Q: Which surface of the target, the bacterial ribosomal silencing factor RsfS, does this 64-residue minibinder cover?

Target: MTDPSEELTPYLSVVFGRKPRSVTAIDVRSLTSYTDTLIIVEAGSHRQVTSLAENIVTGLKAKNILSLGTEGIKEGEWALLDYGSPIIHIFETKAKAFYDLEGLWSDAPRLDLSGFETALKSPKDPS

Starting binder: MTKEERIAIRQRIRQELKEDIKEFKKEGYTQEEIAEKLKERYPDHMDDPSLYGLMLILIPKAFR

Here is the predicted structure of the unmutated complex.
Amino acid sequence: MTDPSEELTPYLSVVFGRKPRSVTAIDVRSLTSYTDTLIIVEAGSHRQVTSLAENIVTGLKAKNILSLGTEGIKEGEWALLDYGSPIIHIFETKAKAFYDLEGLWSDAPRLDLSGFETALKSPKDPS
Amino acid sequence: MTKEERIAIRQRIRQELKEDIKEFKKEGYTQEEIAEKLKERYPDHMDDPSLYGLMLILIPKAFR
Repeated sequence: MTDPSEELTPYLSVVFGRKPRSVTAIDVRSLTSYTDTLIIVEAGSHRQVTSLAENIVTGLKAKNILSLGTEGIKEGEWALLDYGSPIIHIFETKAKAFYDLEGLWSDAPRLDLSGFETALKSPKDPS
Repeated sequence: MTKEERIAIRQRIRQELKEDIKEFKKEGYTQEEIAEKLKERYPDHMDDPSLYGLMLILIPKAFR
């Protein structure tokens, strides 16, 4: 497990700020030359996928980071936001399980997102 | 390969995938057959998560 590069901070901050159901980041450099990082995001409904995708695009645009292309936002089953690197995939829960994109990259290292997960949670969870 | 070159290739192939899927559907191929034909046509790019994800998104969308 490796720490994400500093370049990923604005992306992960915006993604986690929208309170997704889950987030996985995969370092794919050893397996492909077309991008460095996949960010796999889960949302609980098609409508939440659409809202998450739109809010991520807007939040990154406010940081002067423009997408190079998007697909699937209106349908909300599986949205793809292409930033060159990273590429952000947003799945509704059933679609995430059905397409199993993470399984395609099962041999690639996952990044340690605990710094962003901790920042999202309220101070101290007594659980 | 530079970041700009990677981006340009992905955008070009994204458009080509859309057109190819449209044509294969018009020719009567099933979704599974279209997936196989695209893998054959773009073998060097099936390792690209953007292109693989696009194929999986775009094929069923063309049938809706």

A: The site spans several strands, the neighboring loops and parts of helices, mixing greasy side chains with acidic ones. All structures and changes in binding described here come from computation, not from laboratory measurement. Each variant is compared with the reference, the best design so far, beginning with a starting binder that the model cannot place reliably.

Q: What does Glu27Gln, in the binder's first helix, do?

A: The calculation has no preference. Removing the charge leaves the binder's placement just as uncertain, so the starting design remains the reference.

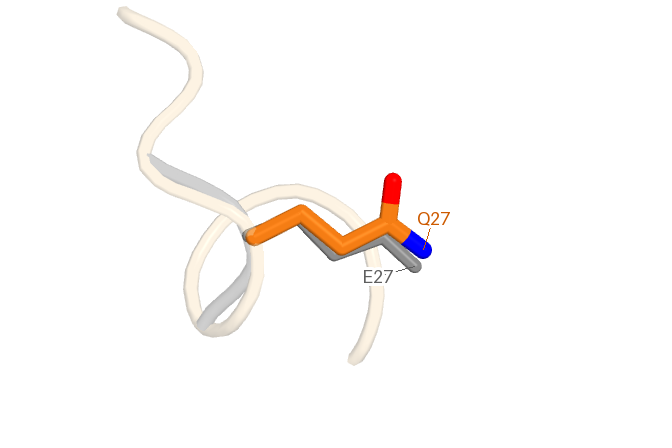
Glu27Gln, with the old binder laid onto the new pose and no target residue close enough to draw; close-ups show old side chains in gray, new ones in orange and target residues in blue. In every panel, a dashed line is a polar contact in that particular model; only those that persist from model to model count as bonds in the text.

Q: And Ile57Val, in the fourth helix?

A: It is favored by the calculation and becomes the reference. The binder now takes a defined position, with Val57 against the target's Glu71, Trp78 and Leu80. Valine is one carbon smaller, which may let the helix settle onto this patch.

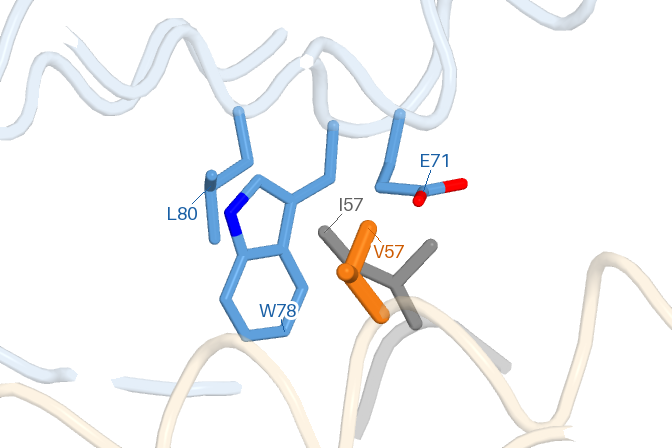
Ile57Val with target residues Glu71, Trp78 and Leu80.

Q: How does Ile7Leu, in the first helix, fare?

A: The calculation strongly disfavors it. Ile7 rests against the target's Leu68, whereas with leucine the whole binder loses its reliable placement. The two are equal in size and similarly greasy, so shape may matter, but the contacts do not show how.

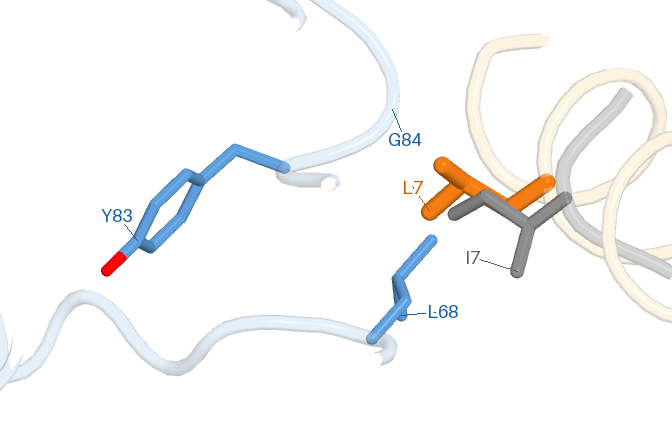
Ile7Leu with target residues Leu68, Tyr83 and Gly84.

Q: What about its neighbor, with Arg6Lys?

A: This is heavily disfavored, and the binding mode becomes uncertain. On the target, Arg6 forms a salt bridge with Asp36, hydrogen-bonds to the Ser33 backbone and lies against Tyr34. Lysine keeps the charge but probably cannot serve all three partners as arginine's broad, flat tip does.

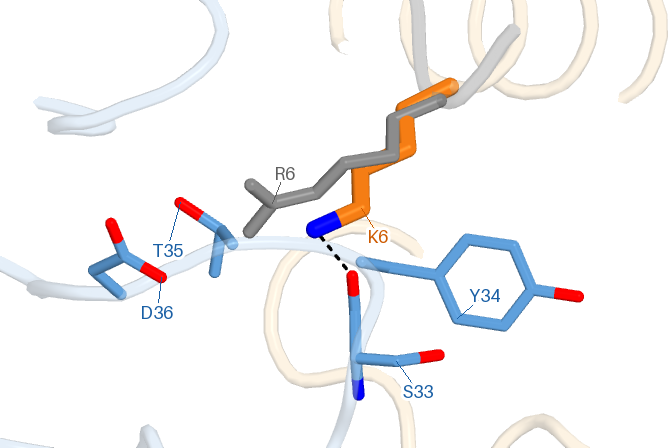
Arg6Lys with target residues Ser33, Tyr34, Thr35 and Asp36.

Q: What happens with His45Tyr, in the third helix?

A: It is strongly favored by the calculation and is carried forward. Neither side chain makes a consistent contact with the target, so the contacts offer no explanation. Tyrosine might steady the binder's own fold.

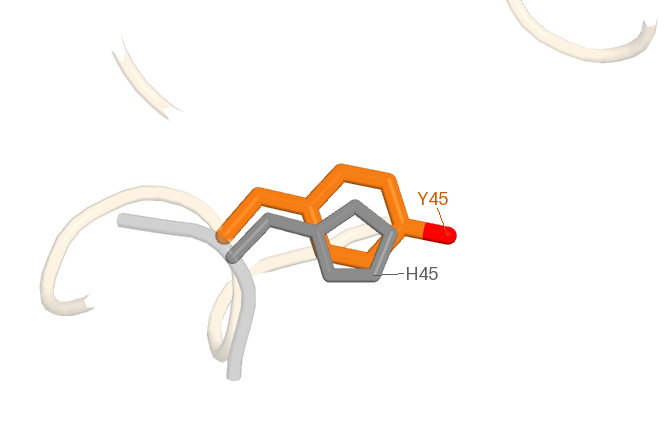
His45Tyr, with no target residue close enough to draw.

Q: And Pro60Val, in the fourth helix?

A: The calculation favors it, making it the new reference. Proline has no lasting target contact, while valine meets the target's Tyr99. The binder's Arg14 also reaches target Gly69, and its Arg64 pairs with target Glu77. Valine supplies greasy surface and restores a backbone NH, and either could help seat the helix.

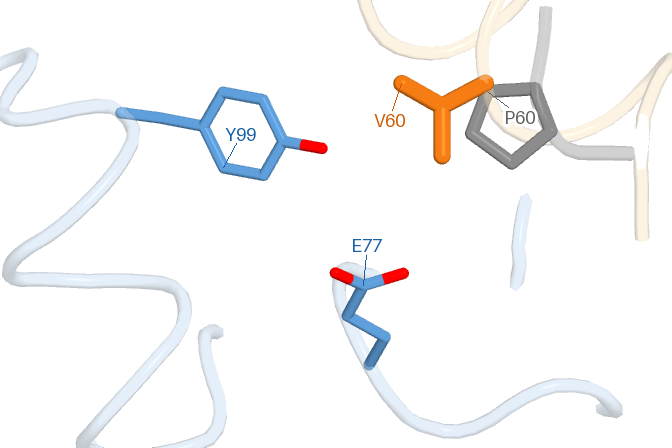
Pro60Val with target residues Glu77 and Tyr99.

Q: What if that position becomes Val60Ala?

A: That is disfavored, so valine stays. Alanine only grazes the target's Tyr99. Since it also has a backbone NH and suits helices well, valine's advantage probably involves its reach to the ring.

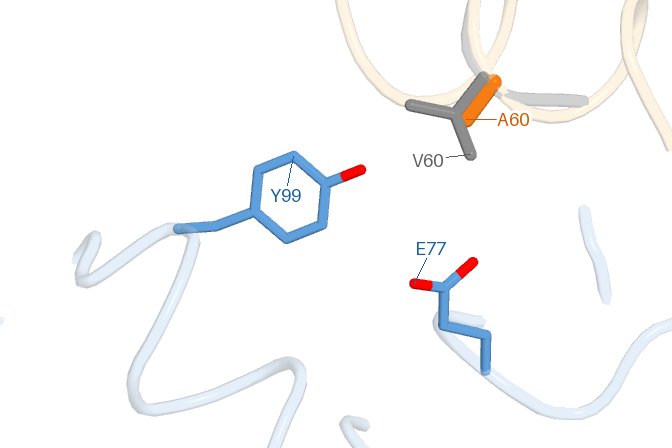
Val60Ala with target residues Glu77 and Tyr99.

Q: How does Arg10Ser, in the first helix, compare?

A: It is disfavored by a wide margin. On the target, Arg10 pairs with Asp82, hydrogen-bonds to the backbones of Tyr34 and Gly84, and lies against both and Ile87. Short, neutral serine hardly reaches Asp82. The binder's Met1, Lys3 and Ser50 lose contacts too, suggesting that this arginine anchors the region.

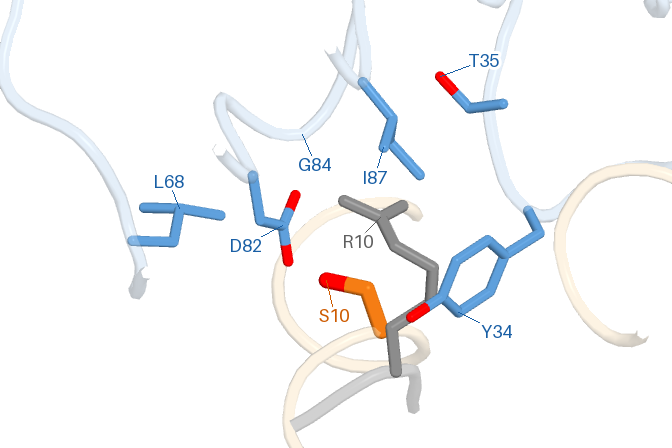
Arg10Ser with target residues Tyr34, Thr35, Leu68, Asp82, Gly84 and Ile87.

Q: And Asp48Ser, in the loop before the fourth helix?

A: The calculation comes out strongly against it. Both side chains hydrogen-bond to the target's Thr32, so the contacts do not account for the drop. Aspartate may help hold the binder's loop in shape.

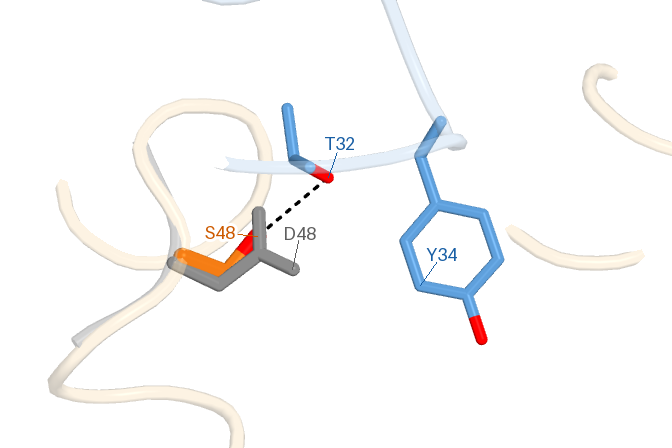
Asp48Ser with target residues Thr32 and Tyr34.

Q: What does Lys3Arg do, at the start of the first helix?

A: It is neither favored nor disfavored, and lysine stays. Lys3 forms a salt bridge with the target's Glu7, while arginine merely brushes target Tyr83. That particular bridge appears dispensable, at least when the positive charge remains.

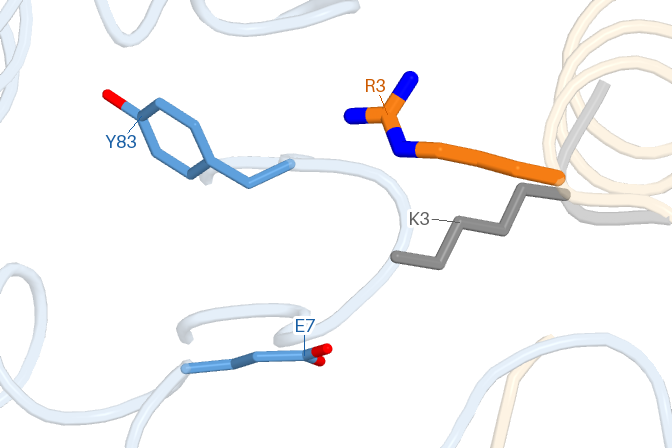
Lys3Arg with target residues Glu7 and Tyr83.

Q: And Arg14Lys, farther along that helix?

A: The calculation rates it level with the reference, which stands. Lysine gives up arginine's packing against the target's Gly69 and Glu71 but keeps the salt bridge to Glu71, and the binder's Asp48 adds contact with target Thr32. Either positive side chain seems adequate.

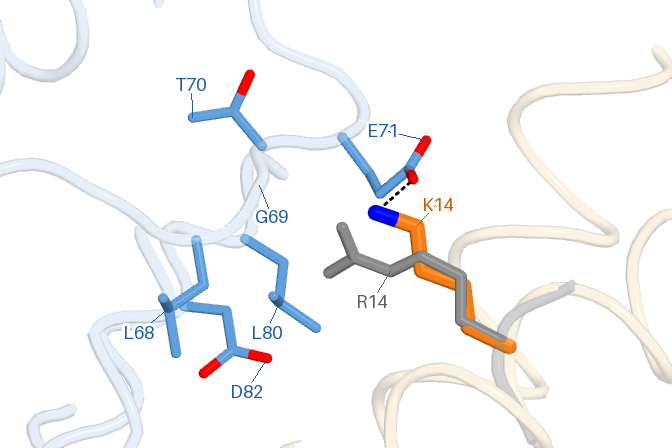
Arg14Lys with target residues Leu68, Gly69, Thr70, Glu71, Leu80 and Asp82.

Q: What about Lys3Glu?

A: This one is sharply disfavored. The bridge to the target's Glu7 goes, and glutamate only skims target Gly84 and Ser85. The binder's Pro49 loses target Val28, Leu31 and Thr32, although its Asp48 gains packing against target Thr32 and Tyr34. Because arginine loses the bridge without penalty, repulsion from the acidic surface is the likelier cause.

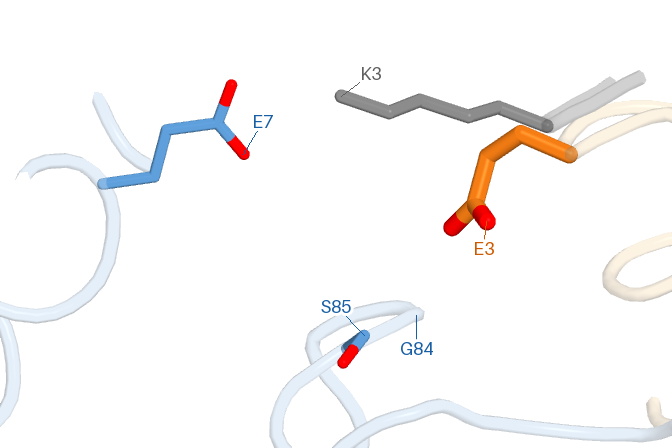
Lys3Glu with target residues Glu7, Gly84 and Ser85.

Q: How does Tyr52Arg, in the fourth helix, fare?

A: It is disfavored by the calculation. Tyrosine covers the target's Leu101, Leu104 and Trp105, but arginine keeps only Leu104. A flexible, charged chain probably suits this greasy patch less than a ring does, even with the binder's Asp48 gaining contact with target Tyr34.

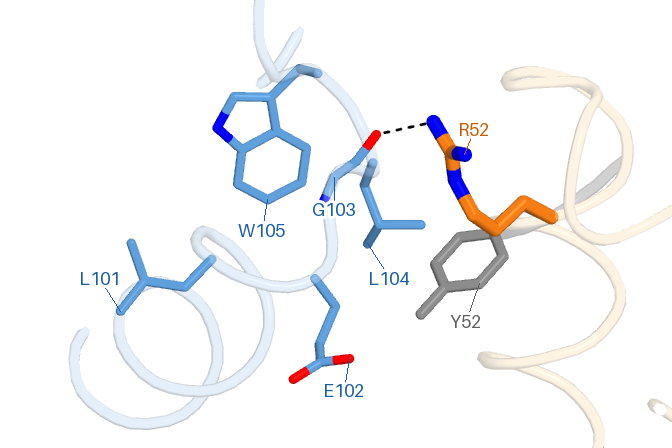
Tyr52Arg with target residues Leu101, Glu102, Gly103, Leu104 and Trp105.

Q: And Met1Phe, at the binder's tip?

A: The calculation disfavors it. Phenylalanine keeps methionine's contact with the target's Tyr34 and adds Ser33, while the binder's Asp48 gains packing against target Thr32. The extra contacts leave the decline unexplained.

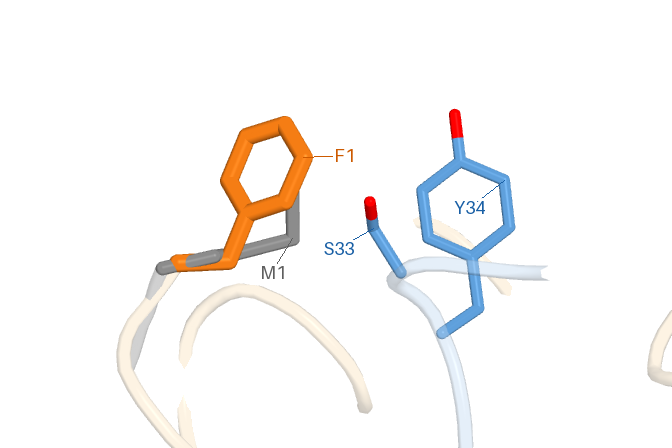
Met1Phe with target residues Ser33 and Tyr34.

Q: What happens with Ile7Asn?

A: It is favored and becomes the reference. Asparagine still touches the target's Leu68. The binder's Asp48 gains packing against target Thr32, while its Arg10 loses target Ile87 and the hydrogen bond to target Gly84. These shifts give no clear reason for the gain, but with leucine faring so poorly, greasiness does not seem to be what this position needs.

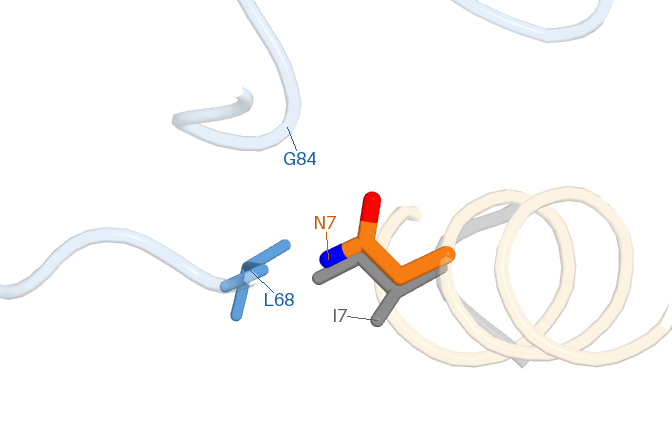
Ile7Asn with target residues Leu68 and Gly84.

Q: And Val57Ala?

A: The calculation is indifferent, so valine stays. Alanine keeps the target's Trp78 but loses Glu71 and Leu80. The binder's Val60 now reaches that tryptophan as well, perhaps compensating. Both small side chains appear to fit.

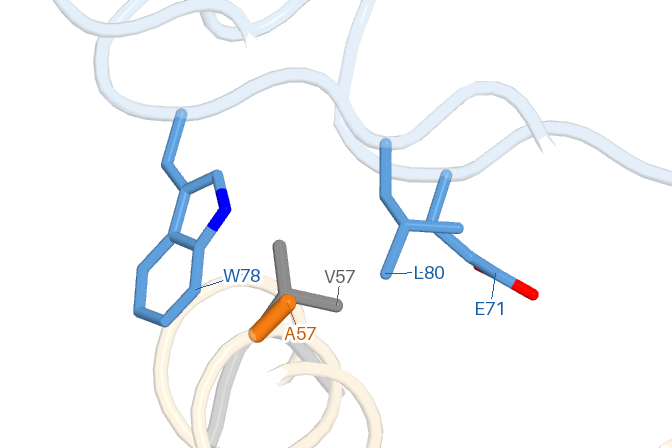
Val57Ala with target residues Glu71, Trp78 and Leu80.

Q: What does Tyr52His do?

A: It comes out about even, and tyrosine is retained. Histidine loses the target's Leu101 but holds Leu104 and Trp105. Set beside the arginine variant, this suggests that a ring against Trp105 matters more than reaching Leu101.

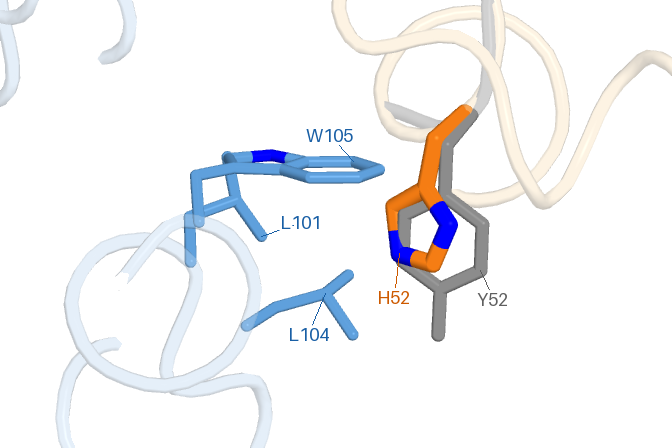
Tyr52His with target residues Leu101, Leu104 and Trp105.

Q: And Leu54Phe, also in the fourth helix?

A: That mutation is disfavored by the calculation. Leucine sits against the target's Leu80, and phenylalanine extends to Asp82 as well, while the binder's Arg14 gains packing against target Glu71. The ring may crowd Asp82, the salt-bridge partner of the binder's Arg10.

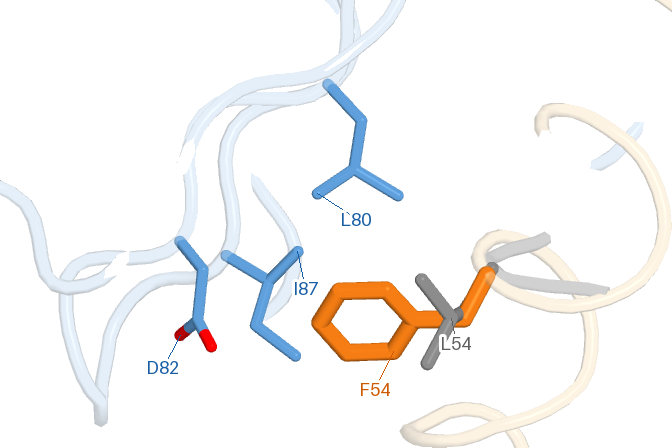
Leu54Phe with target residues Leu80, Asp82 and Ile87.

Q: Which design is best overall?

A: The one carrying Ile7Asn, His45Tyr, Ile57Val and Pro60Val. The calculation strongly favors it over the start, and its interface is predicted with confidence.

Final binder: MTKEERNAIRQRIRQELKEDIKEFKKEGYTQEEIAEKLKERYPDYMDDPSLYGLMLVLIVKAFR

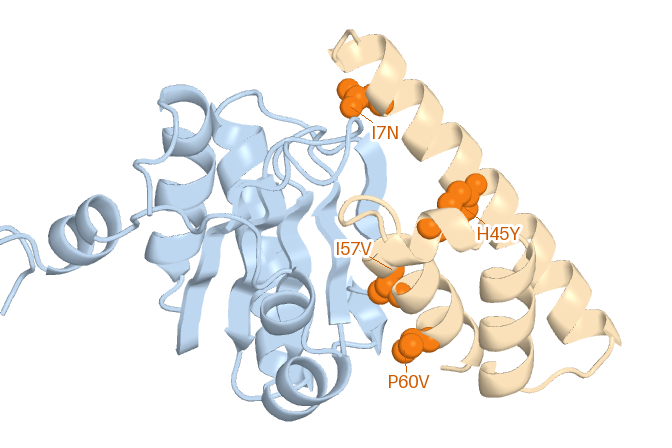
The whole final complex, with the target in pale blue, the binder in pale orange and side chains that differ from the start as orange spheres.

Q: What does this target want from a binder?

A: The predictions favor positive charge along the first helix. Arginines at binder positions 6 and 10 pair with the target's Asp36 and Asp82 and flank its Tyr34, while positions 3 and 14 accept lysine or arginine. The binder's Lys18 and Lys61 also pair with target Glu71, and its Arg64 with target Glu77, though no variant tests these.

On the fourth helix, they favor a ring at 52 against the target's Leu104 and Trp105, leucine at 54 against its Leu80, a small side chain at 57 against its Trp78, and valine at 60 against its Tyr99. The binder's Pro49 nestles among target Val28, Leu31, Thr32 and Trp105. Asparagine at binder position 7, tyrosine at 45 and aspartate at 48 are preferred for reasons the contacts leave open.

The calculation argues against glutamate at binder position 3, leucine at 7, arginine at 52, phenylalanine at 1 or 54, and shorter replacements for the binder's Arg6, Arg10, Asp48 or Val60.